A phenylalanine in a loop, flanked along the chain by glycines and prolines, is the landmark of this site on the paired amphipathic helix protein from Cordyceps militaris. An acidic strand precedes it, and helices bearing nonpolar side chains follow. The binder is a nanobody. Its structures and binding outcomes here all come from computation, and none has been measured.

Target sequence: MEKQLAEETPGPGFDPAALNGPLSFVLDVQKRLESQPETYQSFLASFQEYQKALASPDASKDKHLAALRTKVVSLLQDHPDLSKEFEQYFAPNK

Starting nanobody: QVQLQESGGGLVQAGGSLRLSCAASGTSVSTNDSGWYRQAPGKERELVAGIISAGITGYADSVKGRFTISRDNAKNTVYLQMNSLKPEDTAVYYCAVDIRNPRRPGYTLRYWGQGTQVTVSS

Structure prediction before any mutation:
């Protein structure tokens, strides 16, 4: 009988250097905030709220992206380089 | 028991499309991170696309703009839509699901499927 074996590693599963796009940014934030896990969870919750809002039948991407930006900028106020990286991936015309 | 079963591979002409599926059981794709990896003959296995529980996606440079990862939480399935396929996309494709180890904070348990062959002819 073949056993289902899991590979255990420290940290997040994905290598941020292997990916581009929004997930690479999220992984960079996770690494930067590894000593602030509650802040990172609030950051992730902001994206979950954004995704949930876009599932609405009358969703407006621009409105919900602006709300996401406000939350992310506030949560990352001590990390302006990460705030700038957020804008690279989540600009309104993207 | 976590089980992942890939399907949808096959032989396709360059420029064509395929959609891979990864049906999960014993875990939820909606609350965990999932990824597609590939391994061509003589090469190391490489991450192709990932999706985290929050729904955010990322792609390797070699497939960006051509491949799309998605999931259907009701079917507990992760997909990889592969468009504009090239011969260099030929590989065995594996899905993986990453689960936070509840006994060791900061550690990740990764479960693998058995793989599905994708062959792109010129």
């Amino acid at each position: 009988m073949e056993k289902q074996l899991a590979e255990e590693t420290p940290g997040p599963g994905f290598d941020p250097a292997a990916l581009n796009g929004p997930l690479s940014f999220v992984l960079d934030v996770q690494k930067r905030l590894e000593s602030q896990p509650e802040t990172y969870q609030s950051f992730l919750a902001s994206f979950q709220e954004y995704q949930k809002a876009l599932a609405s039948p009358d969703a407006s991407k621009d409105k919900h992206l602006a709300a996401l930006r406000t939350k992310v900028v506030s949560l990352l106020q001590d990390h302006p380089d990460l705030s700038k990286e957020f804008e690279q991936y989540f600009a309104p015309n993207k | 028991q976590v089980q992942l079963q890939e399907s949808g591979g096959g032989l396709v002409q360059a420029g064509g499309s395929l959609r891979l599926s990864c049906a999960a059981s014993g875990t939820s794709v909606s609350t965990n991170d999932s990824g597609w990896y590939r391994q061509a003959p003589g090469k190391e296995r490489e991450l192709v696309a990932g999706i985290i529980s929050a729904g955010i996606t990322g792609y390797a440079d070699s497939v960006k703009g051509r491949f799309t990862i998605s999931r259907d939480n009701a079917k507990n399935t992760v997909y990889l839509q592969m468009n504009s396929l090239k011969p260099e996309d030929t590989a065995v494709y594996y899905c993986a699901v990453d689960i936070r180890n509840p006994r060791r904070p900061g550690y990740t348990l990764r479960y693998w499927g058995q793989g599905t062959q994708v062959t792109v002819s010129s």

Numbering runs sequentially along each chain, without an antibody scheme. The landmark is target F14, which meets binder D33, L47 and I52. The binder's CDR2 loop rests against the target's helices, while CDR3 pairs backbone to backbone with target E7, T9 and G11. Each mutant carries a few swaps in the nanobody and is compared with the parent, the best design so far.

Q: What happens with I52T in CDR2, plus R104N and Y107R in CDR3?

A: Computed binding goes down sharply. In the parent, I52 touches target F14 and L23, R104 forms a salt bridge with target E8, and Y107 lies along target E8, T9 and P10. The mutant cannot be placed reliably, so we can only infer that giving up nonpolar surface and a charge pair is costly. The parent stays.

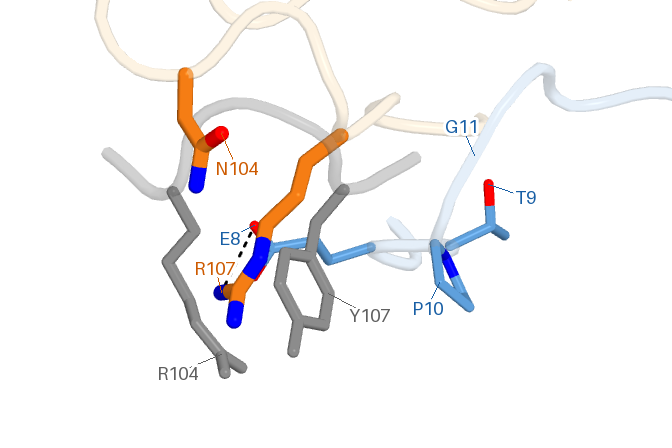
Y107R and R104N are shown by target E8, T9, P10 and G11, with old side chains gray, new ones orange and target residues blue. Each close-up shows one of several predicted models, with close polar atoms joined by dashes; a bond that most other predictions lack is treated as absent in the text.

Q: How do two CDR3 tryptophans, D98W and Y107W, fare?

A: Predicted affinity is lower, and neither is kept. D98 only grazes target G13 and F14, whereas W98 presses on them and hydrogen-bonds to the G13 backbone. W107 keeps the tyrosine's contacts. Binder R110 loses its own bond to G13 but gains a salt bridge with target E7, and binder T108 adds a bond to target T9. Extra contacts need not make a better design.

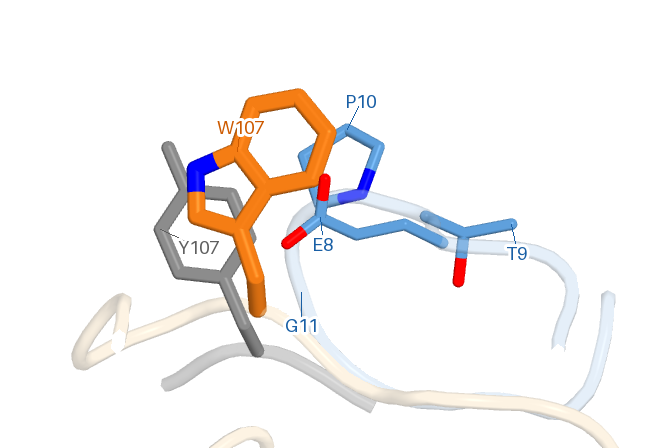
Y107W appears beside target E8, T9, P10 and G11.

Q: What about S34A in CDR1 with T108Y in CDR3?

A: Computed binding goes down, so the parent stands. Binder position 34 just brushes target F14 either way. Y108 preserves the backbone pairing with target T9, but trades threonine's hydrogen bond to the target G11 backbone for packing against G11 and P12. That may be a poor trade, though S34A could contribute.

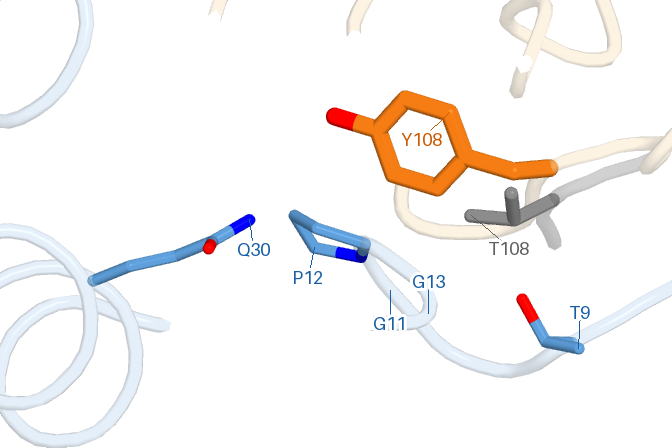
T108Y is drawn with target T9, G11, P12 and G13.

Q: Suppose we make T57I in CDR2 and G106N in CDR3?

A: Predicted affinity is about the same, and the parent is retained. I57 loses the backbone hydrogen bond to target L23, while N106 keeps the one to target G11. Unless the swaps offset each other, the L23 bond seems dispensable here.

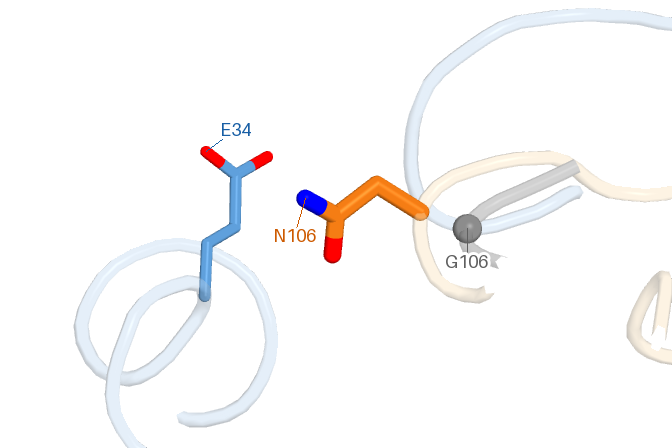
G106N is shown with target E34.

Q: What follows from G35P in CDR1 and L109M in CDR3?

A: This pair lowers predicted affinity and is dropped. The parent's G35 skims target F14, and its L109 lies against target A6 and E8. The mutant has no dependable modelled position. Proline restricts the backbone and removes an amide hydrogen, which might disturb the nanobody's fold.

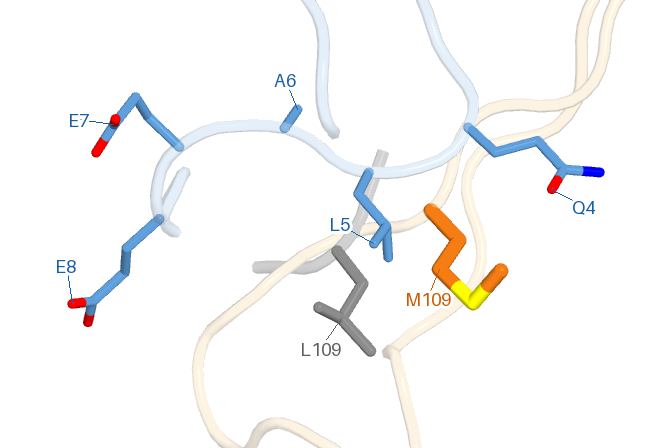
L109M appears alongside target Q4 through E8.

Q: What if I52T and Y107R are made while R104 is left alone?

A: Computed binding again goes far down, and the parent stays. No trustworthy complex emerges even with the arginine available for target E8, so R104N is not needed for a large drop. Threonine may suit target F14 and L23 poorly, or arginine may fail to replace the ring along the target strand.

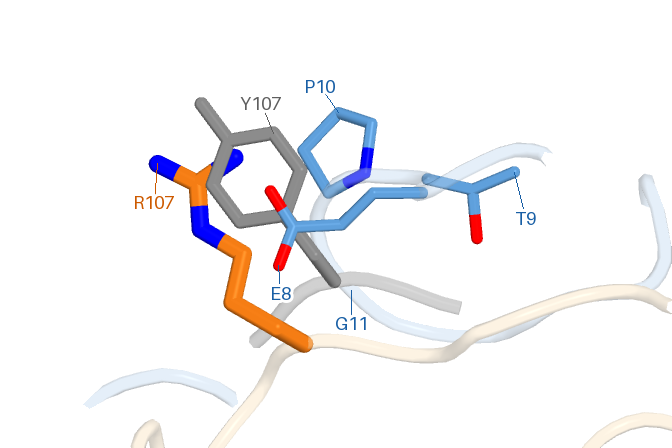
Y107R is drawn near target E8, T9, P10 and G11.

Q: How does CDR2 respond to G50H and G55E?

A: Predicted affinity is lower, so both glycines remain. H50 reaches target F14, L19 and L23, where glycine made little contact, and E55 gives up a faint touch on target Q51. Meanwhile binder D33 and I52 lose F14, and binder T57 loses its backbone bond to L23. The histidine may be crowding its neighbours off the target.

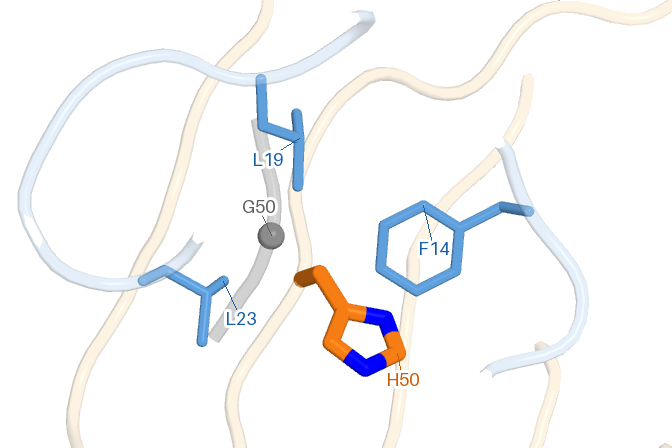
G50H is shown among target F14, L19 and L23.

Q: What comes of combining I52T, D98W and T108Y?

A: Computed binding goes down steeply, and the mutant is set aside. The swaps alter residues facing target F14, L23 and the stretch from T9 to G13, but the new arrangement is too uncertain to read. Every mutant containing I52T has fallen far, which casts suspicion on that swap without isolating it.

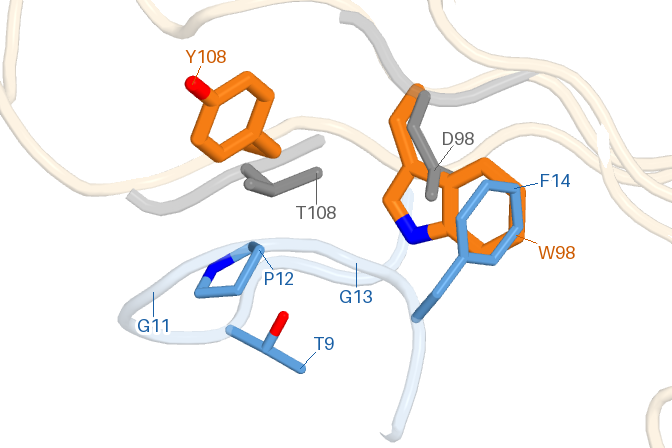
T108Y and D98W are laid onto the parent's pose, by target T9 and G11 through F14.

Q: And T57A in CDR2 with Y111W in CDR3?

A: Predicted affinity is lower than the parent's, so neither carries forward. T57 pairs with the target L23 backbone, and Y111 rests on target A6. With no reliable placement for the mutant, the contacts cannot explain the decline.

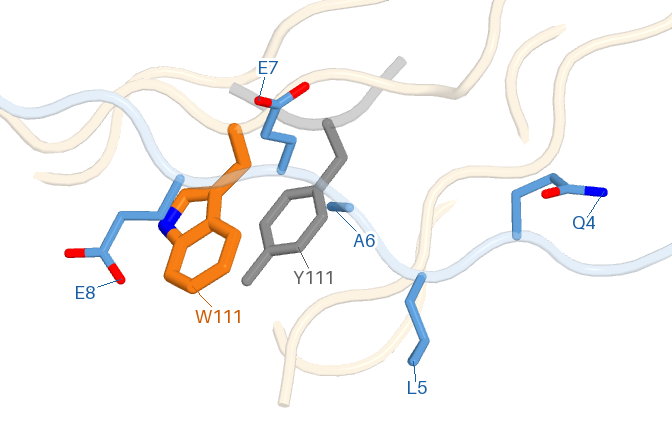
Y111W appears next to target Q4 through E8.

Q: Where do D33I in CDR1 and I51A in CDR2 lead?

A: Computed binding goes down, leaving the parent in place. D33 sits against target F14, while I51 hardly reaches target F14 or L23. Isoleucine might seem a natural partner for phenylalanine, yet this mutant finds no convincing fit. One possibility is that trimming I51 removes support beneath CDR2.

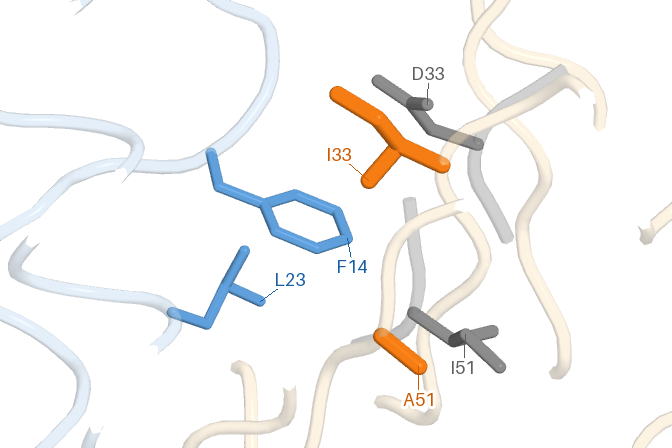
D33I and I51A are drawn with target F14 and L23.

Q: What do T57R and Y59W do in CDR2?

A: Computed binding goes up, and this mutant becomes the parent. R57 maintains the backbone bond to target L23, and W59 the one to target N20. The tryptophan also spreads over target N20, G21 and P22. A broad ring suits the exposed surface of a glycine and proline, making it a plausible source of the gain, though arginine may share the credit.

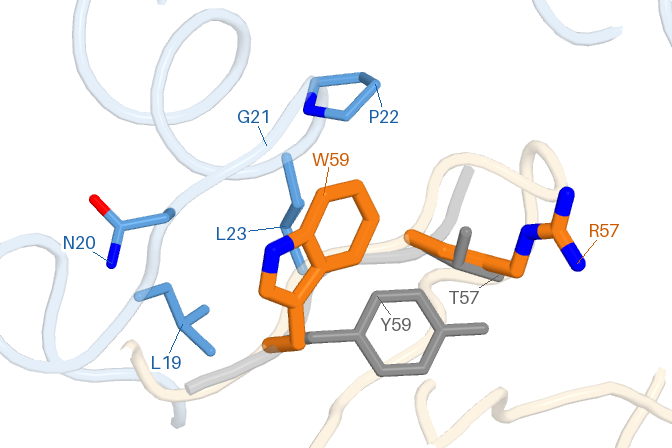
Y59W and T57R are shown along target L19 through L23.

Q: What is the effect of S34I, I56T and R104D, one in each CDR?

A: Predicted affinity is much lower, and all are discarded. I34, like serine, scarcely meets target F14. T56 holds target P22 and L23 but loses isoleucine's reach to V26 and F47. D104 loses the packing and salt bridge with target E8. Both a thinner hydrophobic contact and a negative charge near an acidic strand are likely liabilities.

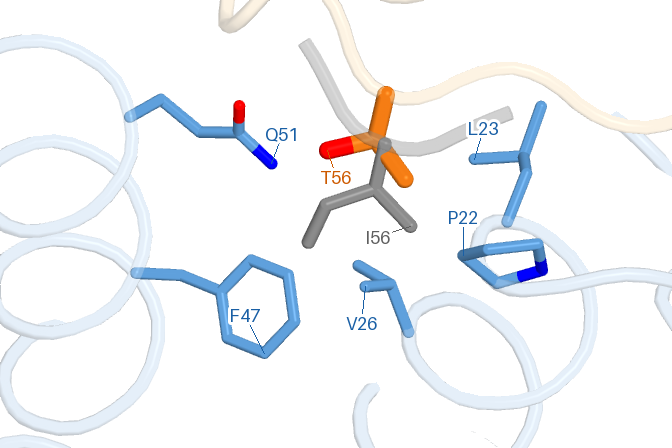
I56T appears with target P22, L23, V26, F47 and Q51.

Q: How about S53T and G55N in CDR2, with R110K in CDR3?

A: Predicted affinity is higher, giving a new parent. Where serine only grazed target Q48, T53 hydrogen-bonds to it and touches target L44. N55 has no lasting contact, and K110 preserves arginine's bonds to the backbone of target E7 and G13. Binder L47, I52 and A54 gain contacts with target A18, V26 and Q51, respectively. The nanobody seems to settle closer against the helices, although no single swap can be credited.

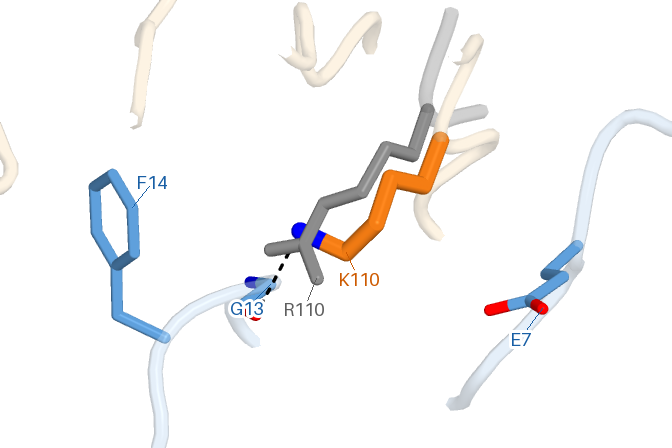
R110K is drawn beside target E7, G13 and F14.

Q: What if CDR2 takes I56L and G58F?

A: Computed binding goes down a long way, so the parent holds. I56 nestles among target P22, L23, V26 and F47, and G58 lies just within reach of target L19, N20 and L23. The mutant's position is unresolved. There may be no room for a phenyl ring, or leucine's different branching may fit poorly.

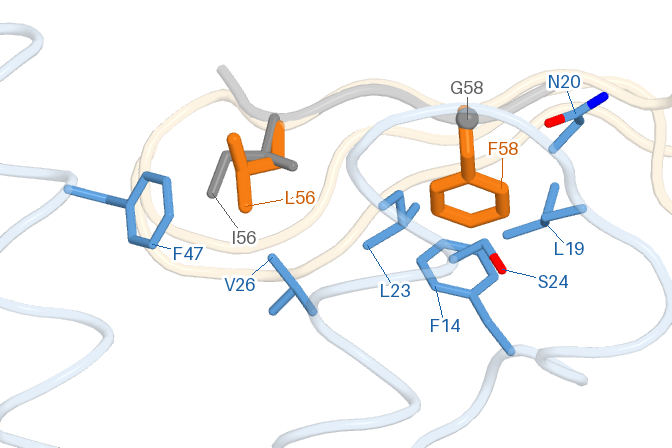
I56L and G58F are overlaid on the parent's pose, near target F14, L19, N20, L23, V26 and F47.

Q: How do R57L in CDR2 and G106D in CDR3 compare with the parent?

A: They give lower predicted affinity and are not adopted. The backbone bonds to target L23 and G11 survive. However, binder I52 loses target F14 and V26, and binder A54 loses target Q51. New contacts from binder V2 to target Q4 and binder T108 to target G13 apparently do not make up for a looser CDR2.

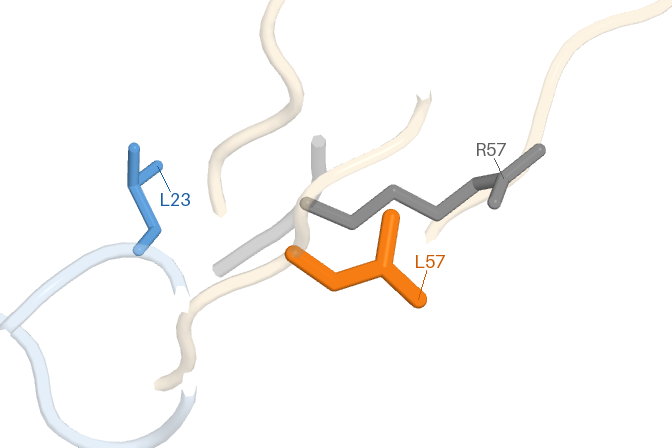
R57L is shown with target L23.

Q: What happens when CDR3 receives G106Y, L109F and Y111H?

A: Computed binding is roughly level, and the parent stays. The nanobody shifts: Y106 gives up the backbone bond to target G11, F109 moves from target E8 to G13 and F14, and H111 leaves target A6. Binder Y37 picks up target P12 and G13, while binder L47, N101 and Y107 lose target A18, E8 and T9, respectively. Gains and losses appear to cancel.

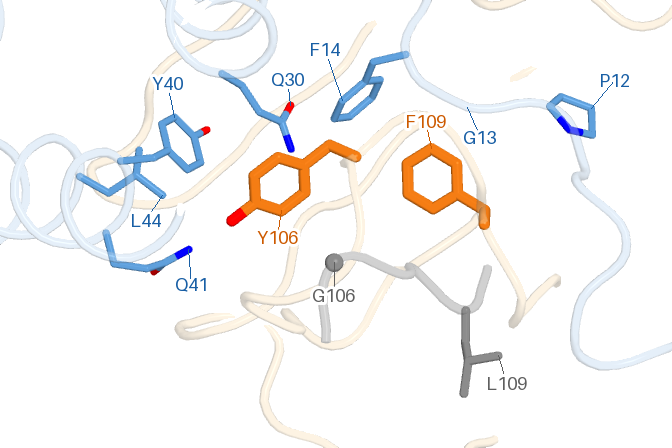
G106Y and L109F are shown with the parent laid onto the new pose, by target P12, G13, F14, Y40 and L44.

Q: And G106Y paired with its CDR3 neighbour Y107W?

A: Predicted affinity is essentially unchanged, so the parent continues. This time Y106 keeps the bond to target G11, and W107 covers target E8, T9 and P10 as tyrosine does. Binder R104 loses its packing against E8. Tryptophan seems tolerated at 107, which points toward D98W as the trouble in the earlier double-tryptophan mutant.

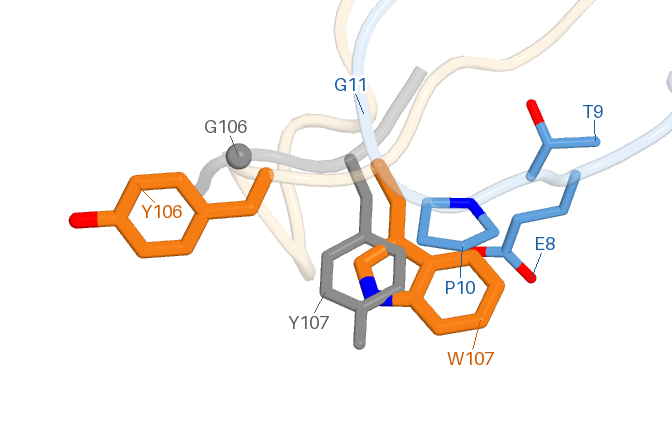
Y107W and G106Y appear along target E8 through G11.

Q: What results from R57Y in CDR2 and T108S in CDR3?

A: Predicted affinity is far lower, and the swaps are left behind. Y57 still bonds to the target L23 backbone, and S108 to target T9 and G11. Binder A54 does lose target Q48 and Q51, but the contacts alone hardly account for so large a drop.

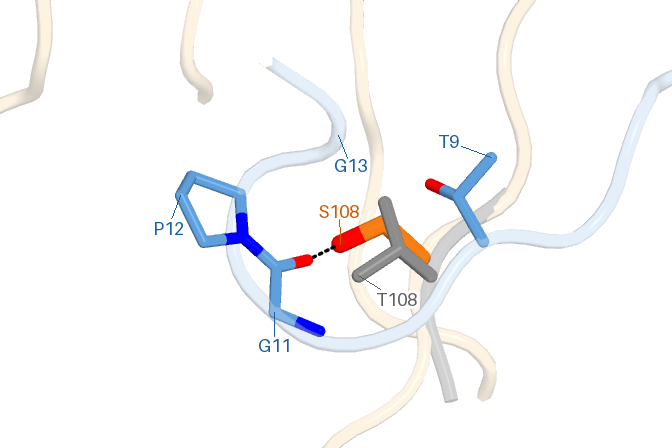
T108S is drawn near target T9, G11, P12 and G13.

Q: How does S34F in CDR1 fare with L109M in CDR3?

A: Computed binding goes up, and both swaps are kept. F34 remains at the fringe of target F14, and M109 lies against target E8 as leucine did. Binder D98 gains contact with target G13, while binder A54 loses target Q48 and binder W112 loses its backbone bond to target Q4. These changes offer no clear explanation. The result does suggest that proline was the burden when L109M came with G35P.

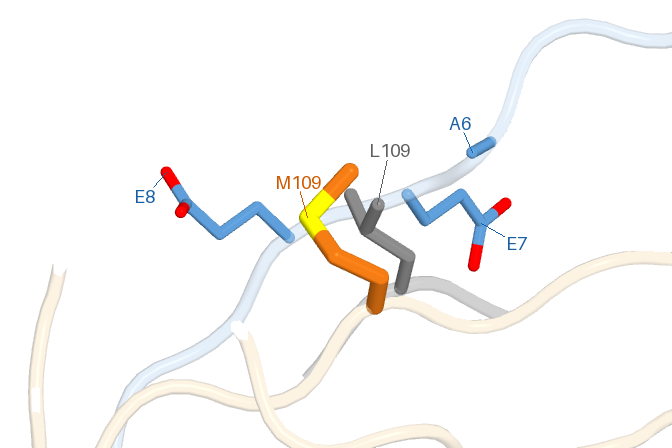
L109M is shown beside target A6, E7 and E8.

That mutant is the best design overall, carrying S34F, S53T, G55N, T57R, Y59W, L109M and R110K. Its predicted affinity is far higher than the starting nanobody's, and its interface is modelled with moderate confidence.

Final nanobody: QVQLQESGGGLVQAGGSLRLSCAASGTSVSTNDFGWYRQAPGKERELVAGIITANIRGWADSVKGRFTISRDNAKNTVYLQMNSLKPEDTAVYYCAVDIRNPRRPGYTMKYWGQGTQVTVSS

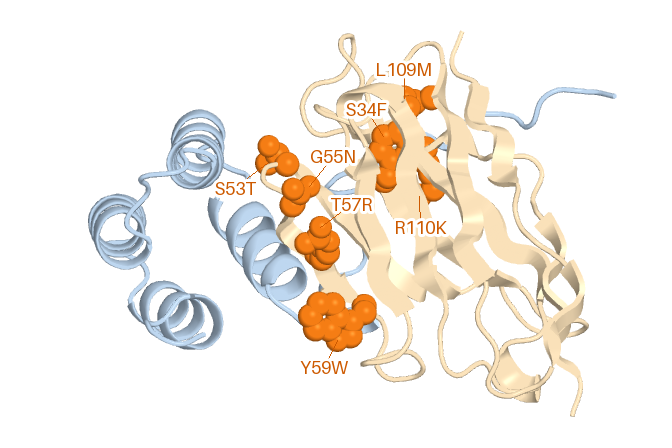
The whole final complex shows the target in pale blue and the binder in pale orange, with side chains changed from the start as orange spheres.

What the predictions favor against this target is a nonpolar cover over its phenylalanine and nearby helices. Binder L47, I52 and I56 supply it, meeting target F14, L19, P22, L23, V26 and F47. Around that core, they favor a broad aromatic at binder position 59 over target N20 to P22, a threonine at 53 that can bond to target Q48, and arginine at 57. These, like binder F34 and M109, arrive with other swaps, so their individual worth is uncertain.

Along the target's acidic strand, the favored design pairs backbones through binder positions 106, 108 and 110. It keeps threonine at 108, an aromatic ring at 107 over target E8 to P10, and a positive charge at 104 facing E8.

The predictions argue against mutants that put a small polar residue at binder position 52 or 56, bulk in place of the glycines at 50 or 58, proline at 35 or tryptophan at 98. They also discourage gaining new contacts at the expense of the hold that binder I52 has on target F14.